The target is protein SlyX from Desulfovibrionaceae: MDDRIERLESLVALQDRTMEKLSDQIFDQQKQIEDLRRLVERLAKKVRALDEEIESSGPADVPPPHYNG

The starting design is a 79-residue minibinder: SKKIEEKLLELLDKHQARPNEIADEARAKQAKIMEEAVKEGKDEEEVEEALEAVVTELQKKFQENMQEFLKKALEVLAQ

Predicted starting complex, target first:
């Protein structure tokens, strides 16, 4: 009886510690993904700004040379 | 540049969904370990080792998810 109760208490302690470790890891991963999302959004804004600057600067682009010939 | 942005956002969506799948899998493994421990009378050292493996595997899968995203994102940027 006492041995069974002690065993259950030990299993609950292991479960609680494991759940805490899993929760910490999940939280950290969610923060890292959110940071990456913000980075991608900033890069997308910079790419769009560069595209608008190129279009508004006029025909300064040089087409690639043709290869016939 | 629109094609690159679309590919990066598509990659992000895929790798942003993956952690929830990893977490659900780990929680299911933890629950099954506890259920079997109670039913089968496994010793505490065996249970502790199994639970630690779940945490380690989740950590490894999170790292793999981030590494895979970075690798593929660099490939997209190199186009």

The site runs along a helical stretch of the target, from Arg7 to Arg48. Hydrophobic side chains such as Leu11, Met19, Leu22, Ile26, Ile33 and Val40 are interspersed with glutamines and charged residues, and the binder lays two helices along them. All structures and binding effects described here come from computation, and only experiments could confirm them. Each mutant is compared with its parent, the best design so far.

What happens to affinity when A37Y+E44L is introduced into the binder? Its Ala37 touches target Leu11 and makes a backbone hydrogen bond to Arg7, while its Glu44 hydrogen-bonds to target Ser10. Predicted affinity falls, and the starting design remains the parent. Tyr37 still contacts both partners, but Leu44 trades Ser10 for Leu11, which loses touch with binder Val47. Crowding around Leu11 may be responsible, though neither substitution can be blamed alone.

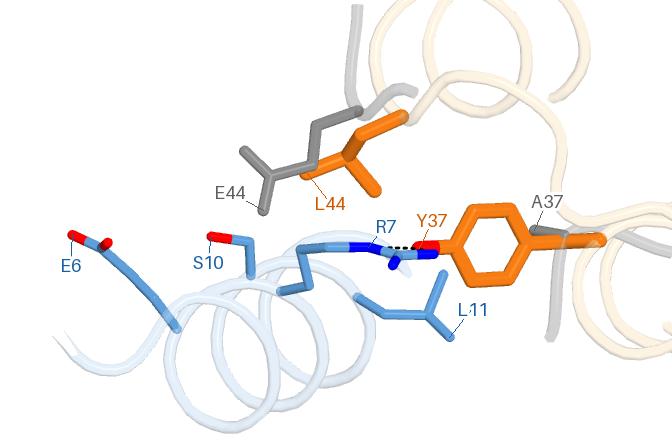
A37Y+E44L near target Glu6, Arg7, Ser10 and Leu11, with old side chains gray, new ones orange and target residues blue. Dashes in these pictures mark polar contacts in a single prediction; only those that persist from model to model count as bonds in the text.

Is R27L, which replaces a binder arginine that only grazes target Ile26, an upgrade? Yes, a predicted upgrade, and it is carried forward. Leu27 rests against target Met19, and binder Gln30 gains a hydrogen bond to target Gln15, although binder Leu12 leaves target Val40. A nonpolar side chain probably suits this greasy patch better than a long, charged one.

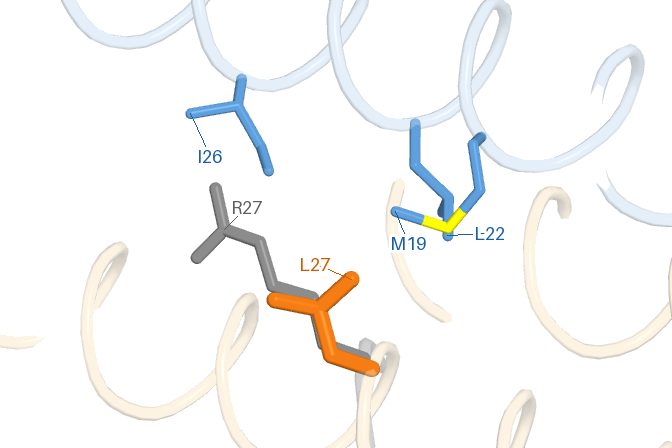
R27L with target Met19, Leu22 and Ile26.

Binder Leu58, in the second helix, lies against target Leu22 and Gln25. Is L58Q tolerated without loss of affinity? Yes, and computed affinity even improves, making this mutant the parent. Gln58 keeps the Leu22 contact and hydrogen-bonds to that residue's backbone and to Gln25. Farther off, binder Leu9 and Leu12 gain packing around target Val40, while binder Ser1 loses its bond to target Asp51. The gain in this parent could reflect the new bonds, the distant packing or both.

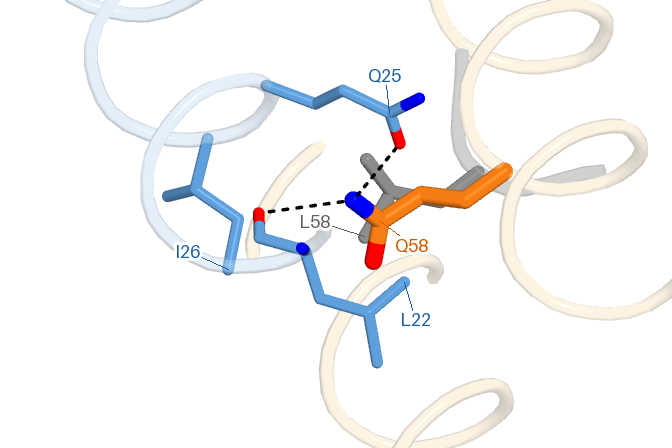
L58Q with target Leu22, Gln25 and Ile26.

Would E44R, reversing the charge of the binder residue bonded to target Ser10, compromise the hold on the target? Unlikely; the modelled hold stays about the same, and the parent is kept. Arg44 also bonds to Ser10 and reaches target Leu14. A serine hydroxyl can donate or accept a hydrogen bond, which may be why either charge fits.

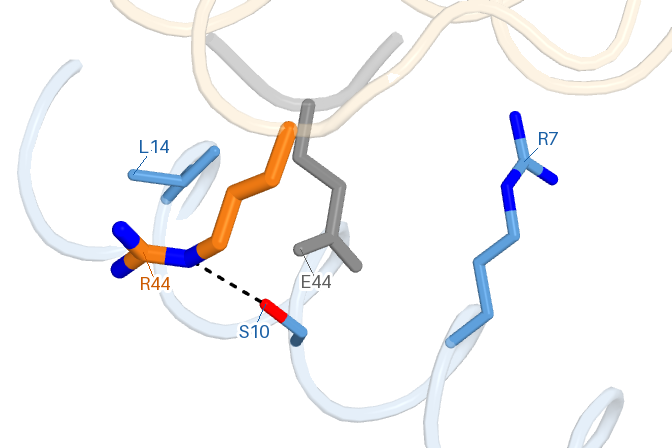
E44R with target Arg7, Ser10 and Leu14.

What does E48V do to affinity, given that binder Glu48 leans on target Leu14? Predicted affinity holds steady, so Glu48 stays. Valine touches the same leucine, presumably supplying what the glutamate's carbon stem already does.

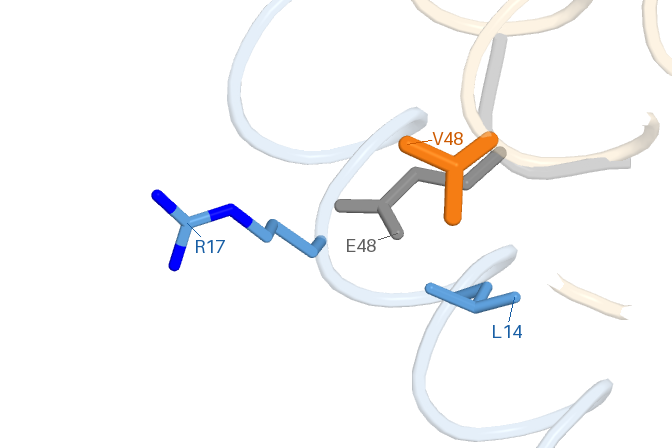
E48V with target Leu14 and Arg17.

Is A26I an upgrade over the small binder alanine touching target Leu22? No, it is computed to be more of a sidegrade and is set aside. Ile26 finds no additional partner, and binder Gln59 loses contact with target Gln25. The extra bulk seems to buy little.

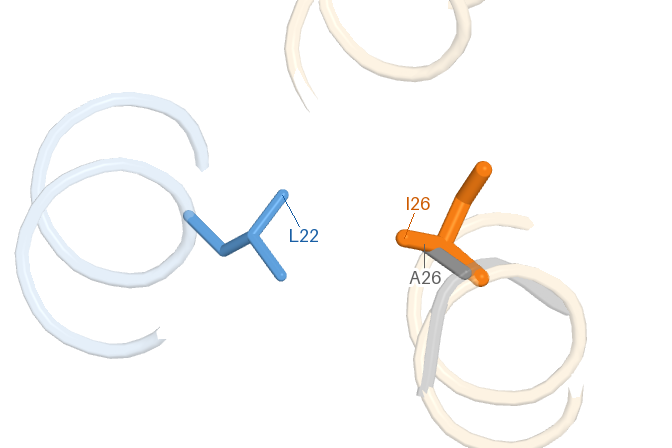
A26I with target Leu22.

Binder Asp13 forms a salt bridge with target Arg37, and Gly41, in the binder's loop, just brushes target Arg7. Is D13Q+G41D tolerated? Yes, with expected affinity essentially unchanged, and the parent stands. Gln13 has no steady partner, and Asp41 still hardly meets Arg7. Packing is both gained and lost elsewhere. Placing an acid near an arginine evidently does not guarantee a salt bridge.

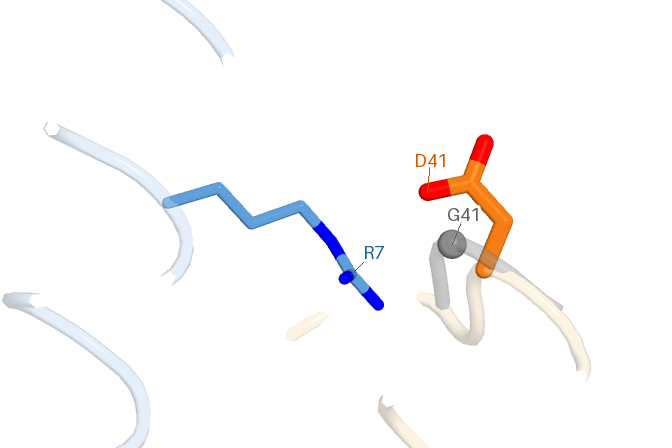
G41D with target Arg7.

Would D13E, lengthening the binder acid paired with target Arg37, weaken the hold? Probably not; the predicted hold is similar, and Asp13 remains. Glu13 keeps the charge but loses the bridge, and binder Leu9 and Leu12 shed contacts while its Val38 and Met66 gain some. With both replacements tolerated, this bridge appears to contribute little.

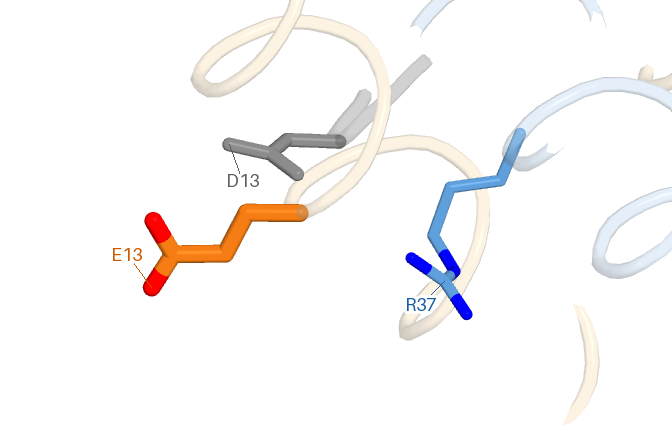
D13E with target Arg37.

Binder His15 scarcely reaches target Ile33, while binder Pro19 sits against target Gln29 and Ile33. What happens to affinity with H15L+P19H? Predicted affinity rises, and both substitutions enter the parent. Leu15 settles on Ile33, and His19 spans target Ile26, Gln29, Gln30 and Ile33, hydrogen-bonding to Gln30. Binder Gln16 also bonds to that glutamine, leaving target Ile33 and Arg37. Fuller coverage may help, as may removing a proline from a helix, but the two substitutions' shares cannot be separated.

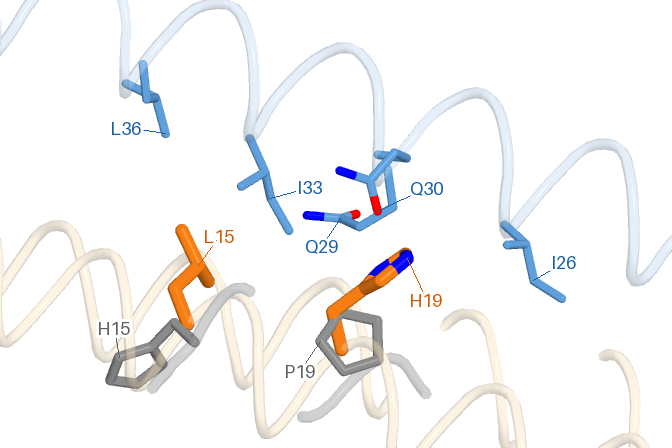
H15L+P19H with target Ile26, Gln29, Gln30, Ile33 and Leu36.

Is L9Y+L51H an upgrade, when binder Leu9 already covers target Val40 and binder Leu51 covers target Leu14 and Thr18? No, it is a predicted sidegrade, and the leucines stay. Both rings keep the same partners, with a few contacts added elsewhere, suggesting that these positions accept more than one shape.

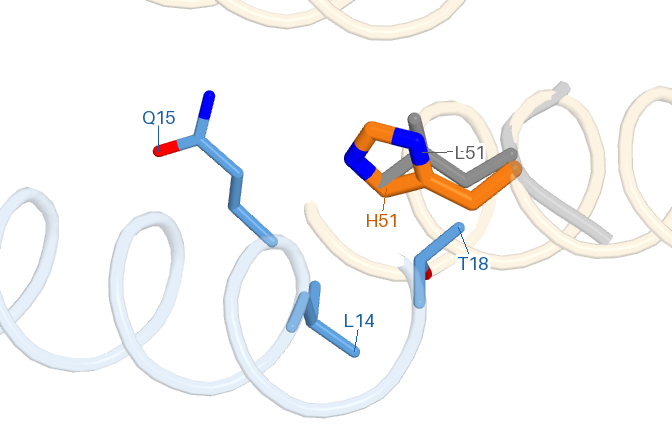
L51H with target Leu14, Gln15 and Thr18.

In the current parent, Glu44 only skims target Arg7, Ser10, Leu11 and Leu14, and binder Gln59 touches target Gln25. Can the binder take E44V+Q59A without losing affinity? Yes, computed affinity is about level, and the pair is not adopted. Val44 nestles against Arg7, Ser10 and Leu11, while Ala59 largely lets go of Gln25. The effects could cancel, or each could be negligible.

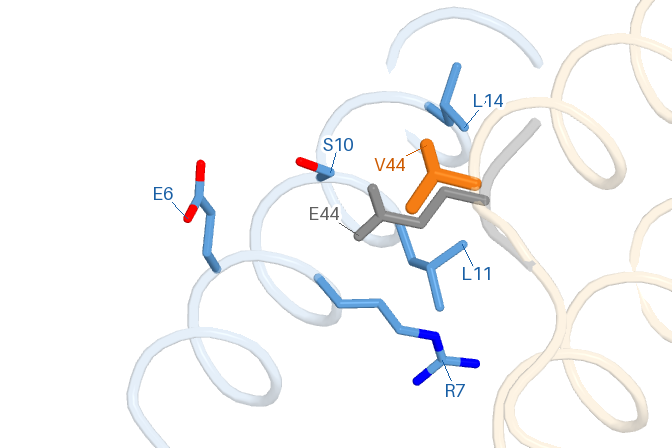
E44V with target Glu6, Arg7, Ser10, Leu11 and Leu14.

Would Q30H loosen the binder's grip where its Gln30 meets target Gln15 and Met19? Unlikely; the modelled grip is much the same, and the parent is retained. His30 keeps both partners, adds target Leu22 and hydrogen-bonds to target Thr18. Binder Ala26 loses Leu22, however, so the ring may partly be taking over a neighbor's job.

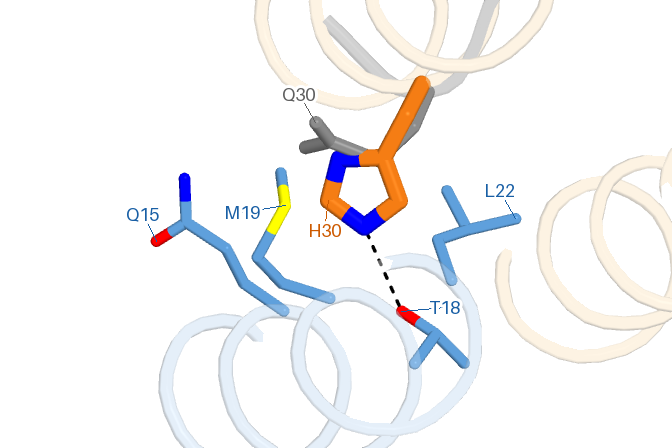
Binder Q30H with target Gln15, Thr18, Met19 and Leu22.

How does affinity respond to M34F, at a binder methionine lying across target Leu11 and Gln15? It is predicted to hold steady, leaving Met34 in place. Phe34 preserves those contacts and extends to target Val12. Methionine probably covers the useful surface already.

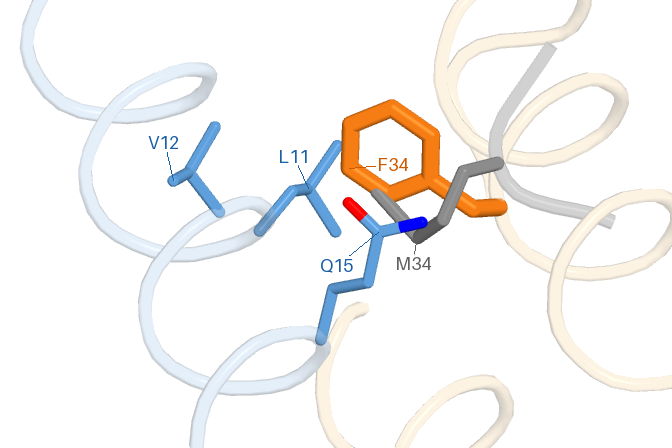
M34F with target Leu11, Val12 and Gln15.

Is E44V alone an upgrade on the binder glutamate hovering near target Ser10 and its neighbors? No, the prediction is a sidegrade, and it is not kept. Val44 touches Ser10. Since glutamate, arginine and valine fare alike, this position seems to carry little of the interface.

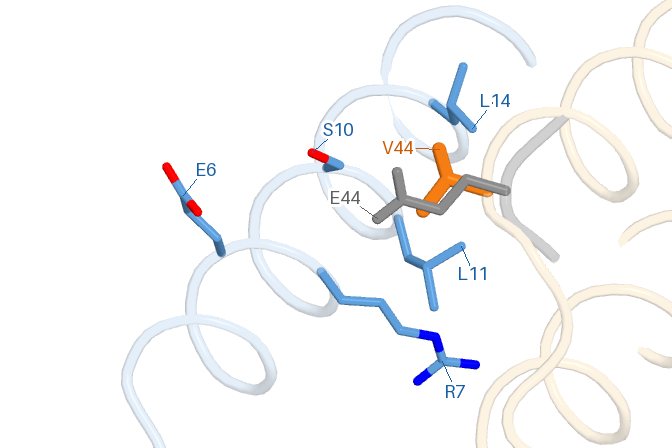
E44V beside target Glu6, Arg7, Ser10, Leu11 and Leu14.

Is A31T tolerated at a first-helix position with no lasting target contact? Yes, expected affinity is about unchanged, and the parent stays. Binder Thr31 finds no partner either, the likely reason it matters so little, although binder Leu27 and Gln30 pick up contacts.

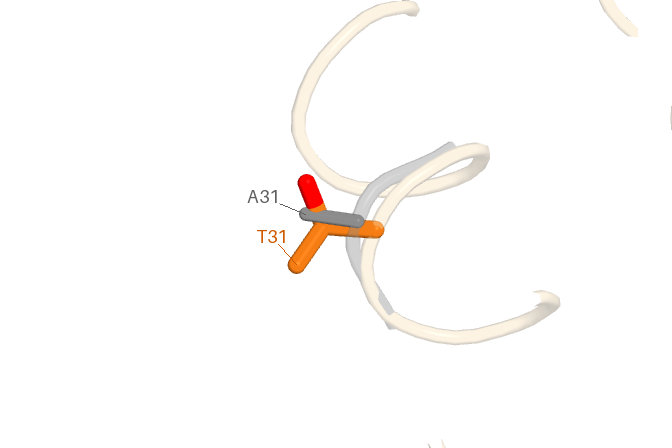
A31T, with no target residue close enough to draw.

Would A23S compromise the hold where binder Ala23 abuts target Ile26? Probably not; the computed hold is comparable, and alanine is retained. Ser23 still meets Ile26, presumably being small enough to fit the same space despite its hydroxyl.

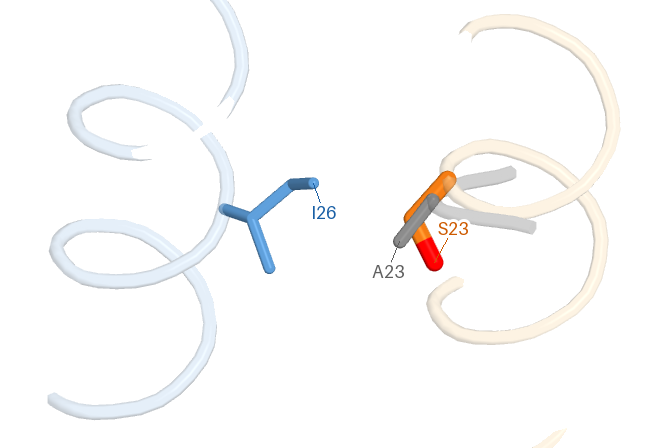
A23S with target Ile26.

What happens when Q58L restores the binder's original leucine, removing the hydrogen bonds to target Gln25 and the Leu22 backbone? Predicted affinity holds steady, and Gln58 stays. Leu58 lies against target Leu22, Gln25 and Ile26, so packing may compensate for the lost bonds. Glutamine's earlier advantage does not reappear in a parent carrying H15L+P19H, and the contacts do not clearly explain why.

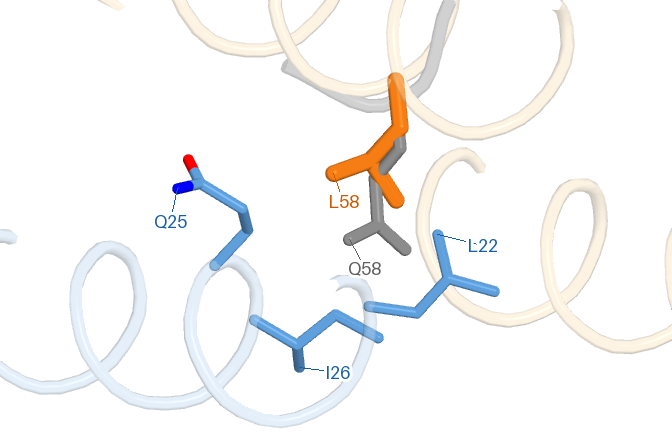
Q58L with target Leu22, Gln25 and Ile26.

Is Q59A alone, trimming a binder side chain that rests on target Gln25, an upgrade? No, it is modelled as a sidegrade and left out. Ala59 hardly reaches Gln25, which suggests that this contact is dispensable.

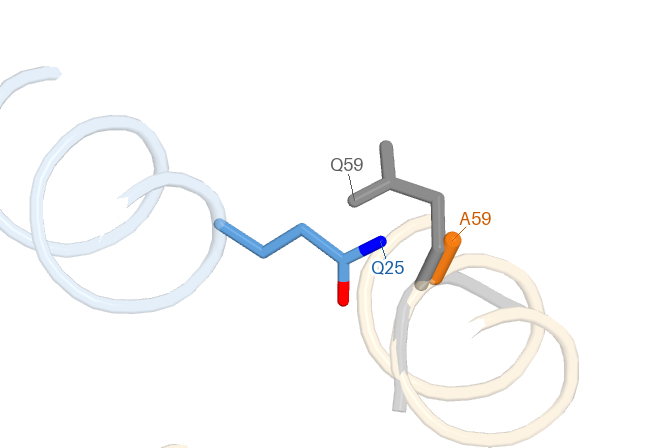
Q59A with target Gln25.

Binder Leu9 contacts target Val40, and binder Met34 contacts target Leu11 and Gln15. Is L9Y+M34F tolerated without loss of affinity? Yes, predicted affinity is about the same, and the parent stands. Both rings retain the old partners, with Tyr9 adding target Glu41 and Phe34 adding target Val12. These additions may be too peripheral to matter.

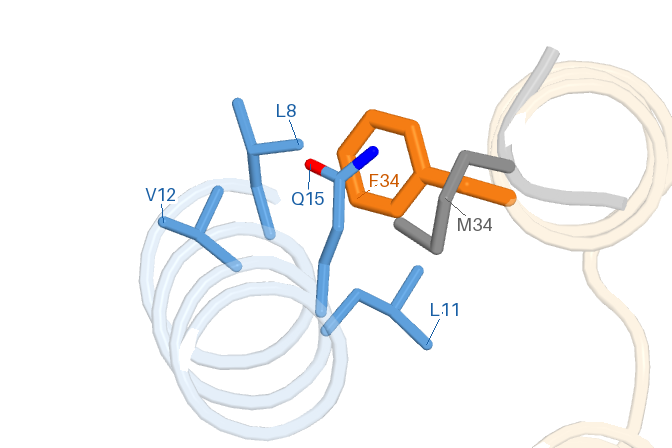
M34F with target Leu8, Leu11, Val12 and Gln15.

The best design carries H15L+P19H+R27L+L58Q and is predicted to bind far better than the start, with a confidently modelled interface: SKKIEEKLLELLDKLQARHNEIADEALAKQAKIMEEAVKEGKDEEEVEEALEAVVTEQQKKFQENMQEFLKKALEVLAQ

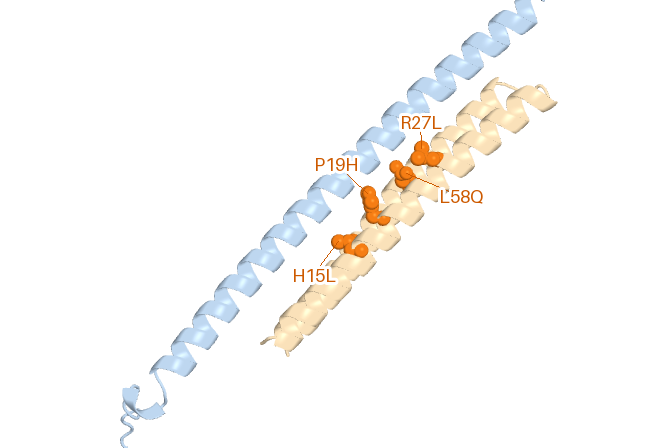
The final complex, with the target pale blue, the binder pale orange and side chains that differ from the start as orange spheres.

The predictions favor a binder that covers the target's hydrophobic stripe and offers hydrogen bonds to the glutamines beside it, especially between target Met19 and Ile33. In the binder's first helix, that means a nonpolar leucine at 27 against target Met19, and the pairing of Leu15 on target Ile33 with His19 bonded to target Gln30. Binder position 58 suits a side chain that engages target Leu22 and Gln25; glutamine is favored in one parent, while leucine matches it in another. Binder Leu12, Val55, Phe62, Met66 and Phe69 supply further hydrophobic packing, though no mutant tests them.

The predictions give no reward for extra bulk at binder positions 9, 26, 30 or 34, and show little dependence on the Asp13 salt bridge or the Gln59 contact. They argue against combining tyrosine at 37 with leucine at 44, beside target Leu11.